The starting design was a 63-residue minibinder against a bacterial DUF1570 domain-containing protein. Nothing was measured in a lab: a model computed every structure and judged every effect.

Target: MGVKEQMISILKSGETQRISFSFTGSTGATVSVDARSFARVADALRSGSIAVVEGRFPNDIAMYSARNDTANGFAANTFYLGNNPRYSRLFNALICHEAVHASFDLTRSAMPWVDNEAAGYIAQAYYARNSGLPRMAYEFGSHAIHAYSIVENMRARNTSDVAFFLGVLRDSLAADPMYHSYIGGQFSGDG

Starting design: MSSYSEREKEELKKRFHEKVKELEELKEEGEIKIDEQFVLDIVSVYRYNFGDPNLDVSKLTEN

Backbone model:
Amino acid sequence: MGVKEQMISILKSGETQRISFSFTGSTGATVSVDARSFARVADALRSGSIAVVEGRFPNDIAMYSARNDTANGFAANTFYLGNNPRYSRLFNALICHEAVHASFDLTRSAMPWVDNEAAGYIAQAYYARNSGLPRMAYEFGSHAIHAYSIVENMRARNTSDVAFFLGVLRDSLAADPMYHSYIGGQFSGDG
Amino acid sequence: MSSYSEREKEELKKRFHEKVKELEELKEEGEIKIDEQFVLDIVSVYRYNFGDPNLDVSKLTEN
Repeated sequence: MGVKEQMISILKSGETQRISFSFTGSTGATVSVDARSFARVADALRSGSIAVVEGRFPNDIAMYSARNDTANGFAANTFYLGNNPRYSRLFNALICHEAVHASFDLTRSAMPWVDNEAAGYIAQAYYARNSGLPRMAYEFGSHAIHAYSIVENMRARNTSDVAFFLGVLRDSLAADPMYHSYIGGQFSGDG
Repeated sequence: MSSYSEREKEELKKRFHEKVKELEELKEEGEIKIDEQFVLDIVSVYRYNFGDPNLDVSKLTEN
């Protein structure tokens, strides 16, 4: 089974199908992710309207590129993976994270970049929880630990703590030098 | 995606190794059980966050 077929399987899995959440974005707009979000991406992978490129990075990361970026050599509507697509639950969670971006791209959604990333991390944490990825694996993730707290509080229906940890997650993203050029910017899906 | 500075990465790697050592001790004492999926998860997290494939998990994988 190739990596594309593996990604389709992850996006259609029971663990992924149980991901359903919404939150109030930083502009006040509702940001929503559910099983249809992931199914849309799985269908696009199957039809070839979204491509997969392995071996782009030296480590086990994933990235969805919504737009052509000639300066960095990224094609639109493409997942870029590291050298080792793995059967780890972390890899599966990372695929769910990037699929959120792909789903928003396919629906031409627009939102502050920080909300797009927060949605990705929350989906990642939801997959991790649904699949049984141990908490120890999140203690060392720079943003993922906050998203895990959001998911725990969403499931407990503790809306005030969800809002609190969402603020913590956004602050964590805004403070990250990796994302400095995106602070205050927009994600704008184009199909 | 990890965004730690090199100094932060080295400090966190040290703490990660200390945590792994604690798990090894608990397993040896019979306090916990560790399966292959857990080990794969830990290796994957280490590689992802630190970019380093050199985590020794041999004592976690013994049965």

The binder's second helix made most of the contacts, lying across target Tyr87 to Leu90 and reaching Asp60 and Pro134. Its first helix covered target Met136 and Phe140, and its N-terminal loop reached target Ser142 and Asp176. Each step replaced binder residues in the incumbent, the best design so far.

## Step 1: positions 22 and 40

Glu22 to Ser changed a first-helix residue with no steady target contact, and Leu40 to Asn changed a second-helix residue resting on target Tyr87. Our model suggested that the pair hindered recognition. No reliable pose emerged, leaving the cause open.

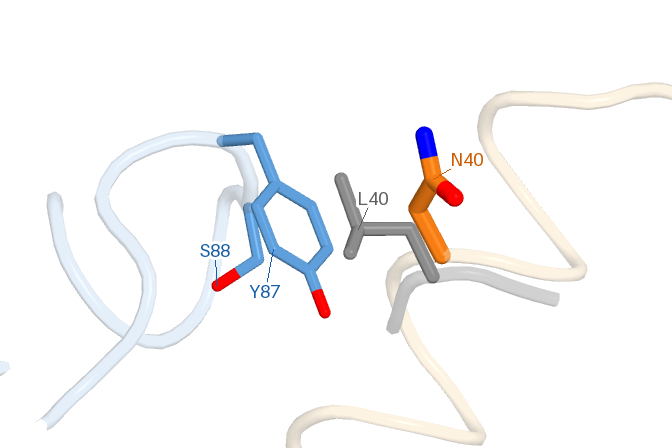
Leu40 to Asn near target Tyr87 and Ser88, with old side chains gray, new ones orange and target residues blue. Dashes in these pictures mark polar contacts in a single prediction; the text follows the consensus of the predictions, so the two can differ.

## Step 2: positions 37 and 44

Gln37 to Leu and Ser44 to Asn both fell in the second helix. Gln37 had touched target Arg89, while Ser44 had hydrogen-bonded to target Ser88 and touched Leu90. The predicted effect on binding was detrimental, with no trustworthy structure to explain it.

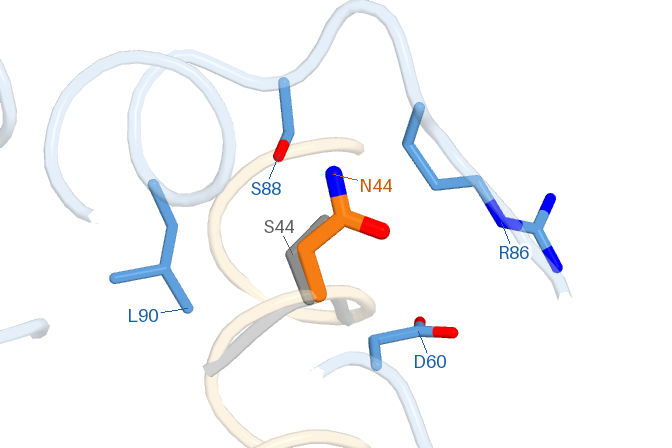
Ser44 to Asn, overlaid on the earlier pose, near target Ser88 and Leu90.

## Step 3: positions 3, 37 and 44

Ser3 to Tyr, at a loop residue hydrogen-bonded to target Asp176, joined Gln37 to Leu and Ser44 to Asn. For this variant, modelled binding probably deteriorated. Its placement was uncertain, so tyrosine had not rescued the other two.

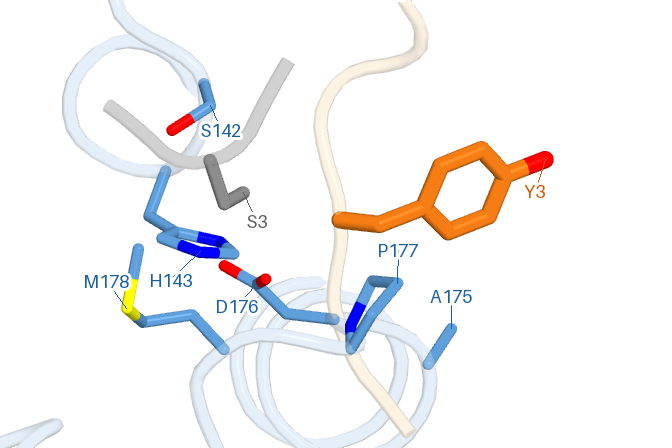
Ser3 to Tyr, overlaid on the earlier pose, near target Asp176 and Pro177.

## Step 4: positions 40 and 44

Leu40 to Asn and Ser44 to Asn altered neighboring helical turns facing target Tyr87, Ser88 and Leu90. Our model suggested that they hindered recognition. It could not place the binder, so any hydrogen bonding by the new amides remained unknown.

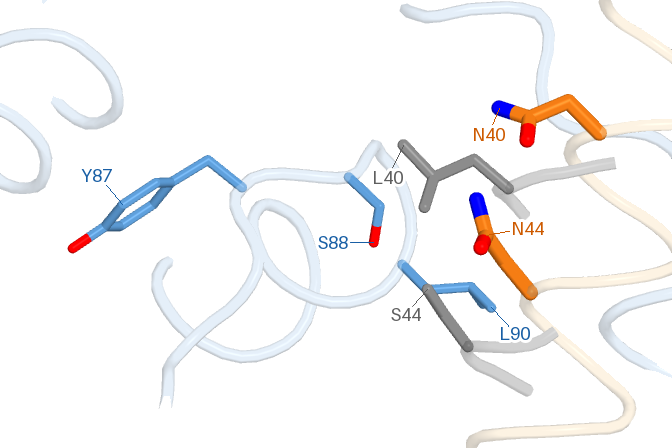
Leu40 to Asn and Ser44 to Asn near target Tyr87, Ser88 and Leu90.

## Step 5: positions 16, 45 and 48

The replacements were Phe16 to Gln, Val45 to Asp and Tyr48 to Val. Phe16 had covered target Met136 and Phe140, Val45 target Leu90 and Ala137, and Tyr48 target Asp60, Leu90 and Leu94. The computed effect on binding was detrimental, and no clear pose remained. Removing two rings and putting a charge against nonpolar surface plausibly cost too much.

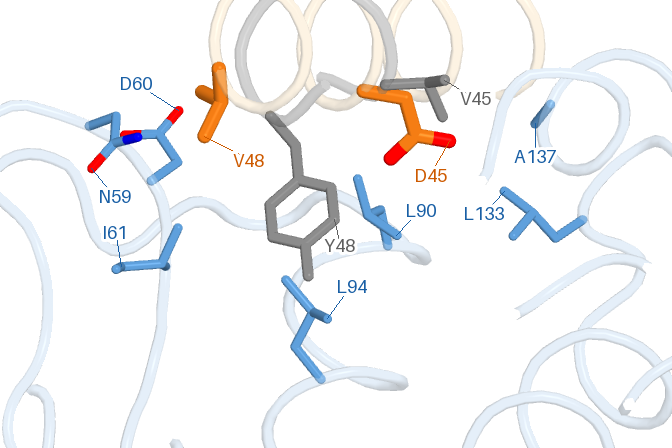
Val45 to Asp and Tyr48 to Val, overlaid on the earlier pose, near target Leu90, Leu94 and Ala137.

## Step 6: positions 37, 47 and 48

Gln37 to Glu, beside target Arg89, came with Arg47 to Glu and Tyr48 to His. Arg47 had formed a salt bridge with target Asp60, which Tyr48 also touched. Binding was predicted to deteriorate, without a settled pose. Glu47 may have repelled Asp60, and histidine offered the target's leucines less nonpolar surface.

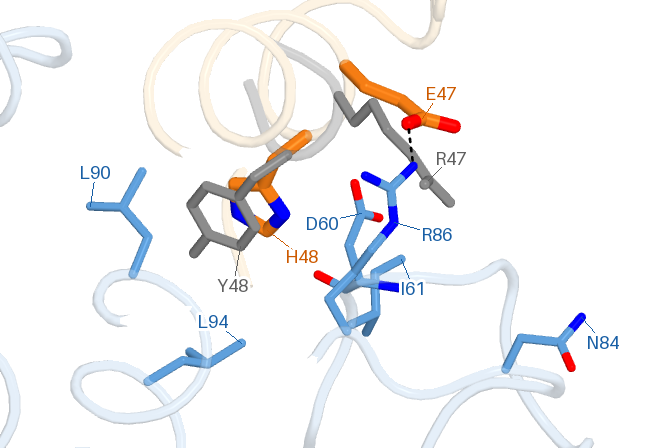
Arg47 to Glu and Tyr48 to His near target Asp60, Leu90 and Leu94.

## Step 7: positions 3 and 37

Ser3 to Tyr and Gln37 to Leu changed the residues meeting target Asp176 and Arg89. Our model suggested that they hindered recognition and gave no dependable pose. Step 3's setback therefore did not require Asn44.

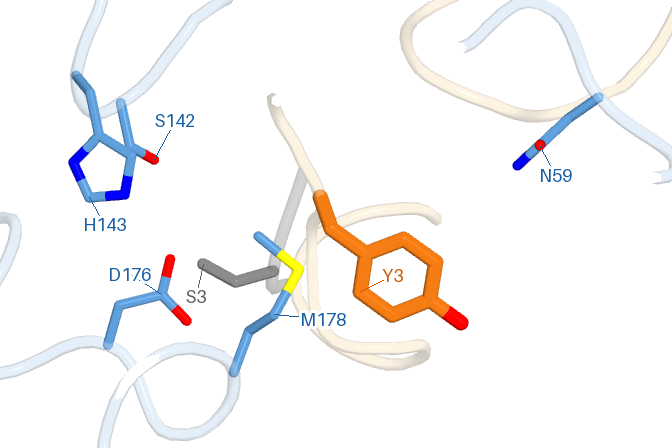
Ser3 to Tyr near target Ser142 and Asp176.

## Step 8: positions 45 and 49

Val45 to Gly removed a side chain facing target Leu90 and Ala137, and Asn49 to Thr changed one grazing target Phe140 and Gly141. The predicted effect on binding was detrimental, with the pose unresolved. Glycine may have loosened the helix while leaving nothing to pack.

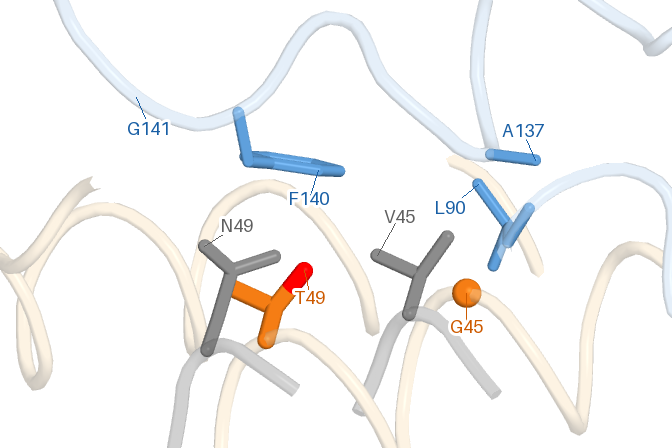
Val45 to Gly and Asn49 to Thr near target Ala137 and Phe140.

## Step 9: positions 16 and 40

Phe16 to Ile and Leu40 to His changed the residues on target Met136 and Phe140, and on Tyr87, respectively. Modelled binding probably deteriorated, and no convincing complex formed. Isoleucine perhaps could not match the flat ring's coverage.

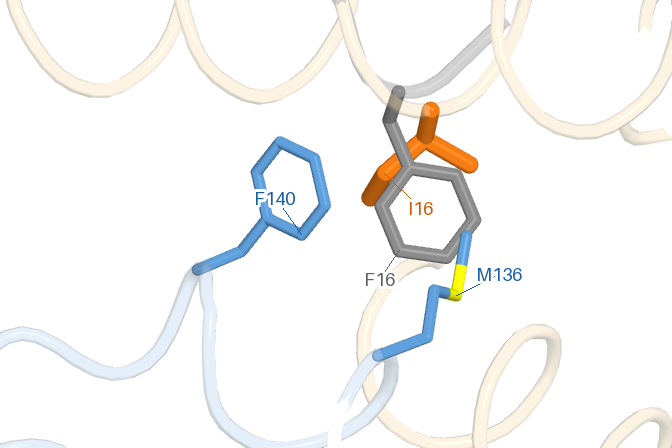
Phe16 to Ile, overlaid on the earlier pose, near target Met136 and Phe140.

## Step 10: positions 19 and 45

Lys19 to Leu changed a first-helix residue lying on target Met136, and Val45 to Ala trimmed the one against target Leu90 and Ala137. Our model suggested that the pair enhanced recognition, and it became the incumbent.

Leu19 touched both Met136 and Phe140, while Ala45 kept only Ala137. Binder Leu23 gained contact with Met136, Asn49 settled against Phe140, and Ser3 added a hydrogen bond to target Ser142. Leucine likely suited this greasy patch better than charged lysine, and alanine favors helices, but their contributions were not separated.

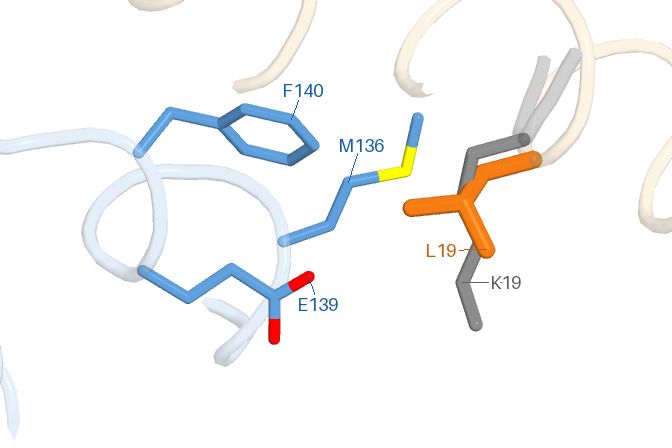
Lys19 to Leu near target Met136 and Phe140.

## Step 11: positions 16 and 38

Phe16 to His and Phe38 to Leu changed the rings on target Met136 and Phe140, and on Pro134, respectively. The predicted effect on binding was strongly detrimental, leaving no reliable pose. A more polar ring and a smaller side chain may have weakened packing along this nonpolar stretch.

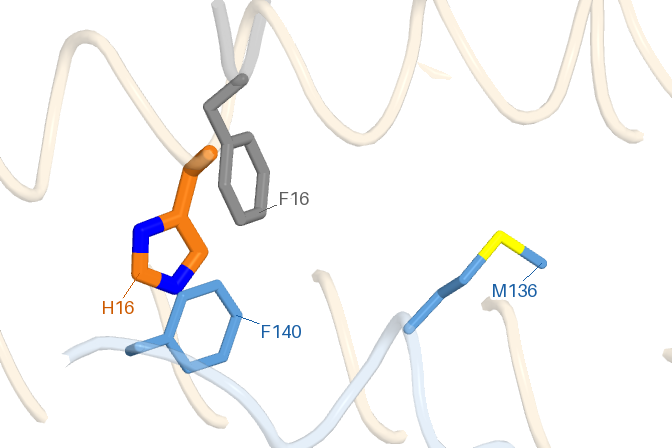
Phe16 to His near target Met136 and Phe140.

## Step 12: positions 2 and 16

Ser2 to Asn changed a loop residue without steady contacts, and Phe16 to Tyr added a hydroxyl to the ring on target Met136 and Phe140. Modelled binding probably deteriorated sharply, with placement uncertain. The site might not accommodate even that hydroxyl, though Asn2 could not be excluded.

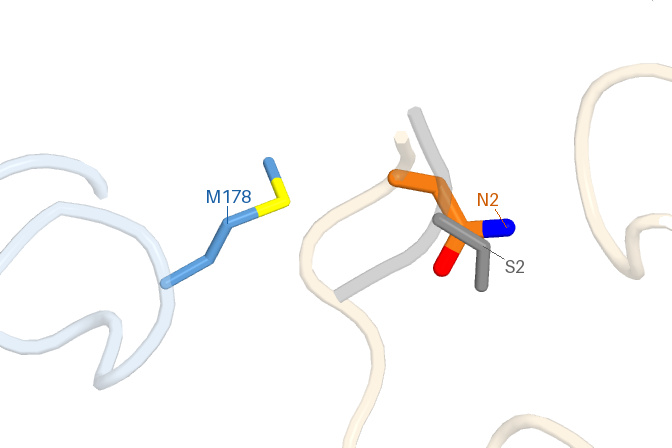
Ser2 to Asn near target Met178.

## Step 13: positions 41 and 50

Asp41 to Asn neutralized a residue salt-bridged to target Arg89 and touching Leu133 and Pro134. Phe50 to Thr removed a ring brushing target Phe140. Our model suggested that they greatly hindered recognition, and it found no firm pose. Losing the charge pair seemed the likelier cause.

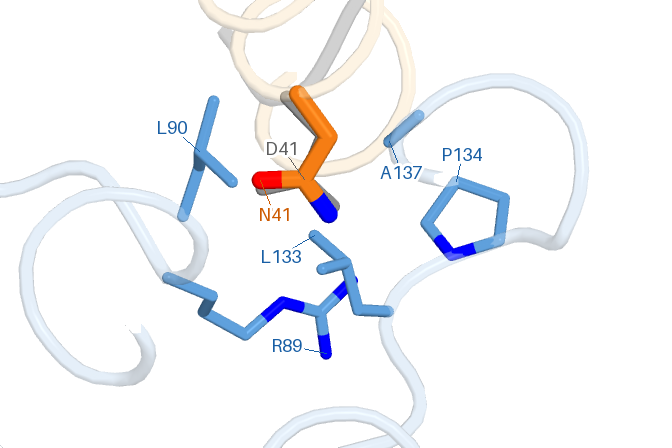
Asp41 to Asn, overlaid on the earlier pose, near target Arg89, Leu133 and Pro134.

## Step 14: positions 3, 37 and 40

Ser3 to Tyr, Gln37 to Leu and Leu40 to Asn were combined. In the incumbent, Ser3 had hydrogen-bonded to target Ser142 and Asp176, Gln37 had touched Arg89, and Leu40 had rested on Ser88. The predicted effect on binding was favorable, and all three were carried forward.

Tyr3 lay on target Ala175, Asp176 and Pro177, and Leu37 spanned target Tyr87 to Arg89. Asn40 touched target Pro85, Tyr87 and Ser88 and hydrogen-bonded to Tyr87's backbone. Binder Glu36 also reached Tyr87, while Tyr48 left target Leu90. Broader packing and a backbone bond may explain the gain. All three had appeared in unfavorable variants, so the combination or the new background apparently mattered.

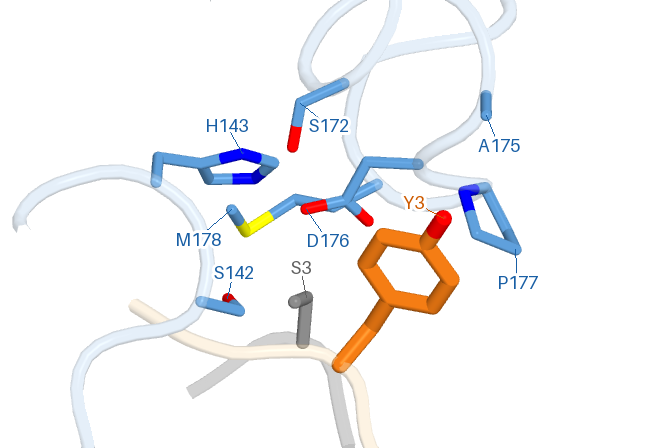
Ser3 to Tyr near target Ala175, Asp176 and Pro177.

## Step 15: positions 29 and 44

Glu29 to Lys changed a first-helix residue without steady contacts, and Ser44 to Asn lengthened one touching target Pro85 and Leu90. Binding was predicted to improve greatly, making this the incumbent.

Lys29 still had no steady partner. Asn44 touched target Ile61 and Leu90 and hydrogen-bonded to Ser88 and the Pro85 backbone. Binder Asp41 gained bonds to Ser88 and the Leu90 backbone, and Arg47 reached Ile61. Asn40 lost its packing on Tyr87 and Ser88, and Tyr4 its bond to target Phe140's backbone. An amide both donates and accepts hydrogen bonds, making Asn44 the likelier contributor, though steps 2 to 4 suggested it needed the right surroundings.

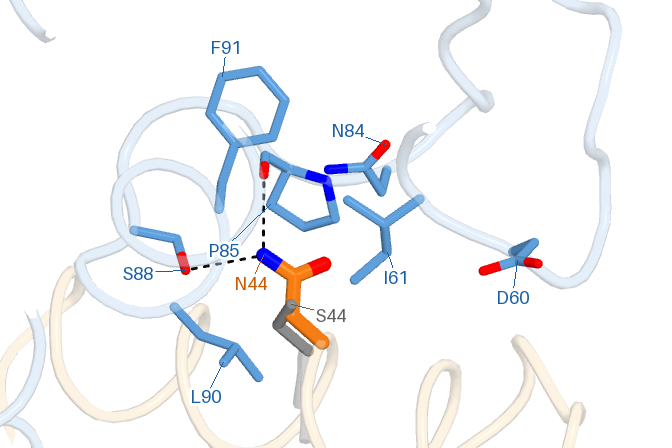
Ser44 to Asn near target Ile61, Pro85, Ser88 and Leu90.

## Step 16: positions 5, 36 and 47

The replacements were Ser5 to Pro, Glu36 to Ala and Arg47 to Thr. Ser5, in the loop, had no steady contact, and Glu36 had rested on target Tyr87. Arg47 had hydrogen-bonded to the backbones of target Pro58 and Asn83 and touched Asn59, Ile61 and Asn84. Our model suggested that the trio greatly hindered recognition. Without a credible pose, no single cause stood out.

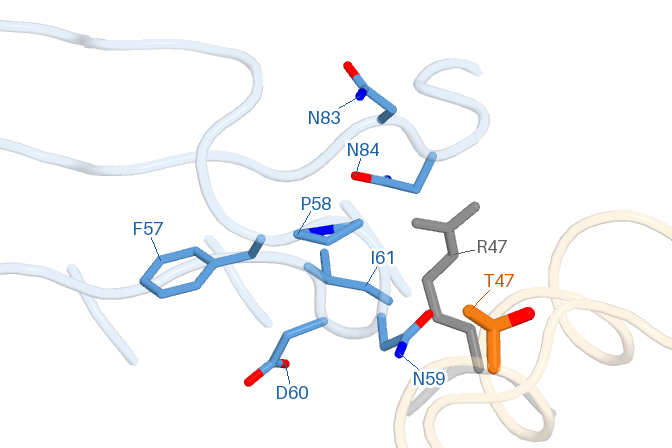
Arg47 to Thr, overlaid on the earlier pose, near target Pro58 and Asn83.

## Step 17: positions 31 and 47

Glu31 to Lys, at a loop position without steady contacts, accompanied Arg47 to Thr, which shortened the residue bonded to target Pro58 and Asn83. The predicted effect on binding was roughly neutral, and the incumbent stayed. Lys31 made no steady contact, while Thr47 touched target Asn59, Asp60 and Ile61. Arginine's backbone bonds appeared dispensable, pointing suspicion in step 16 toward Pro5 or Ala36.

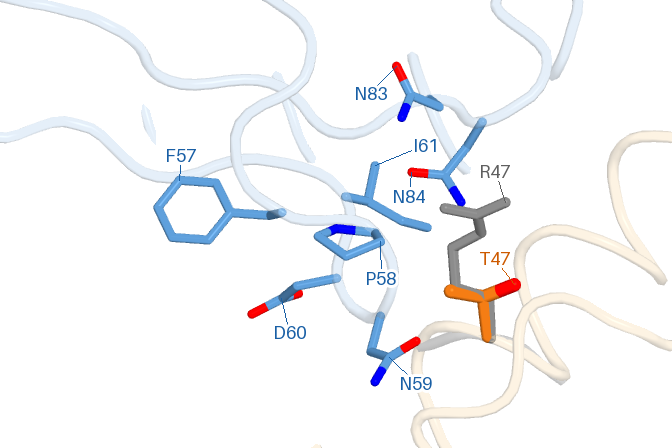
Arg47 to Thr near target Asn59, Asp60 and Ile61.

## Step 18: positions 17 and 36

His17 to Lys changed a first-helix residue without steady contacts, and Glu36 to Ala shortened the one on target Tyr87. Modelled binding probably deteriorated sharply.

Neither new residue held a target contact. Binder Leu37 lost target Tyr87 and Ser88, and Tyr3 lost Ala175. Asp41 gained target Pro134, Tyr48 regained Leu90, and Arg47 formed a salt bridge with Asp60, evidently without compensating. Together with step 16, this suggested that Glu36 helped seat the helix against Tyr87, although it was never replaced alone.

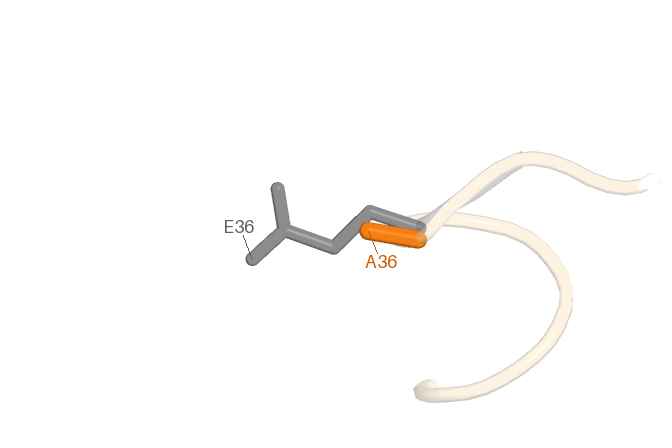
Glu36 to Ala, with the old binder overlaid on the new pose and no target residue close enough to draw.

## The resulting design and the target's preferences

The best design came from step 15, with a confidently modelled interface and predicted binding far better than the start's. It carried Tyr3, Leu19, Lys29, Leu37, Asn40, Asn44 and Ala45.

Final design: MSYYSEREKEELKKRFHELVKELEELKEKGEIKIDELFVNDIVNAYRYNFGDPNLDVSKLTEN

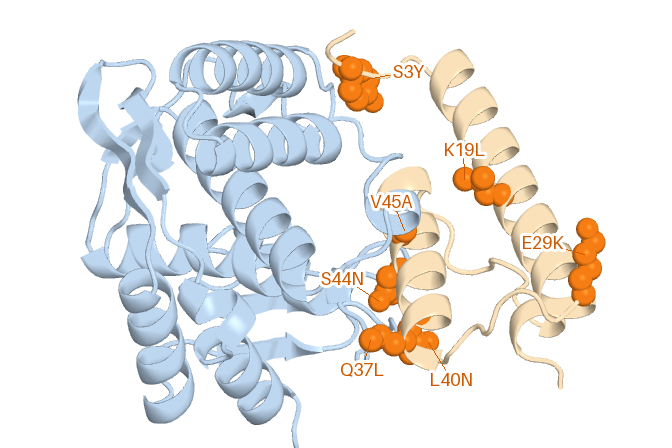
The final complex, with the target pale blue, the binder pale orange and the changed side chains as orange spheres.

The predictions favored nonpolar cover for target Pro134, Met136 and Phe140, supplied by binder Phe16, Leu19, Leu23, Phe38 and Ile42, with a small alanine at 45 facing target Ala137. Along target Pro85 to Leu90, they favored amides at 40 and 44 for hydrogen bonding, Asp41 opposite Arg89, and Glu36 and Leu37 against Tyr87. Binder Tyr48 touched target Leu94 and hydrogen-bonded to Tyr121, while Tyr3 covered target Pro177. Tyr3, Leu37, Asn40 and Asn44 were favored only in combination, once Leu19 and Ala45 were present.

Position 47 tolerated threonine. The predictions disfavored variants that replaced Phe16, Phe38 or Tyr48, neutralized Asp41, shortened Glu36, made position 47 acidic, or put glycine or aspartate at 45. Because every step combined replacements, each of these preferences remained an inference.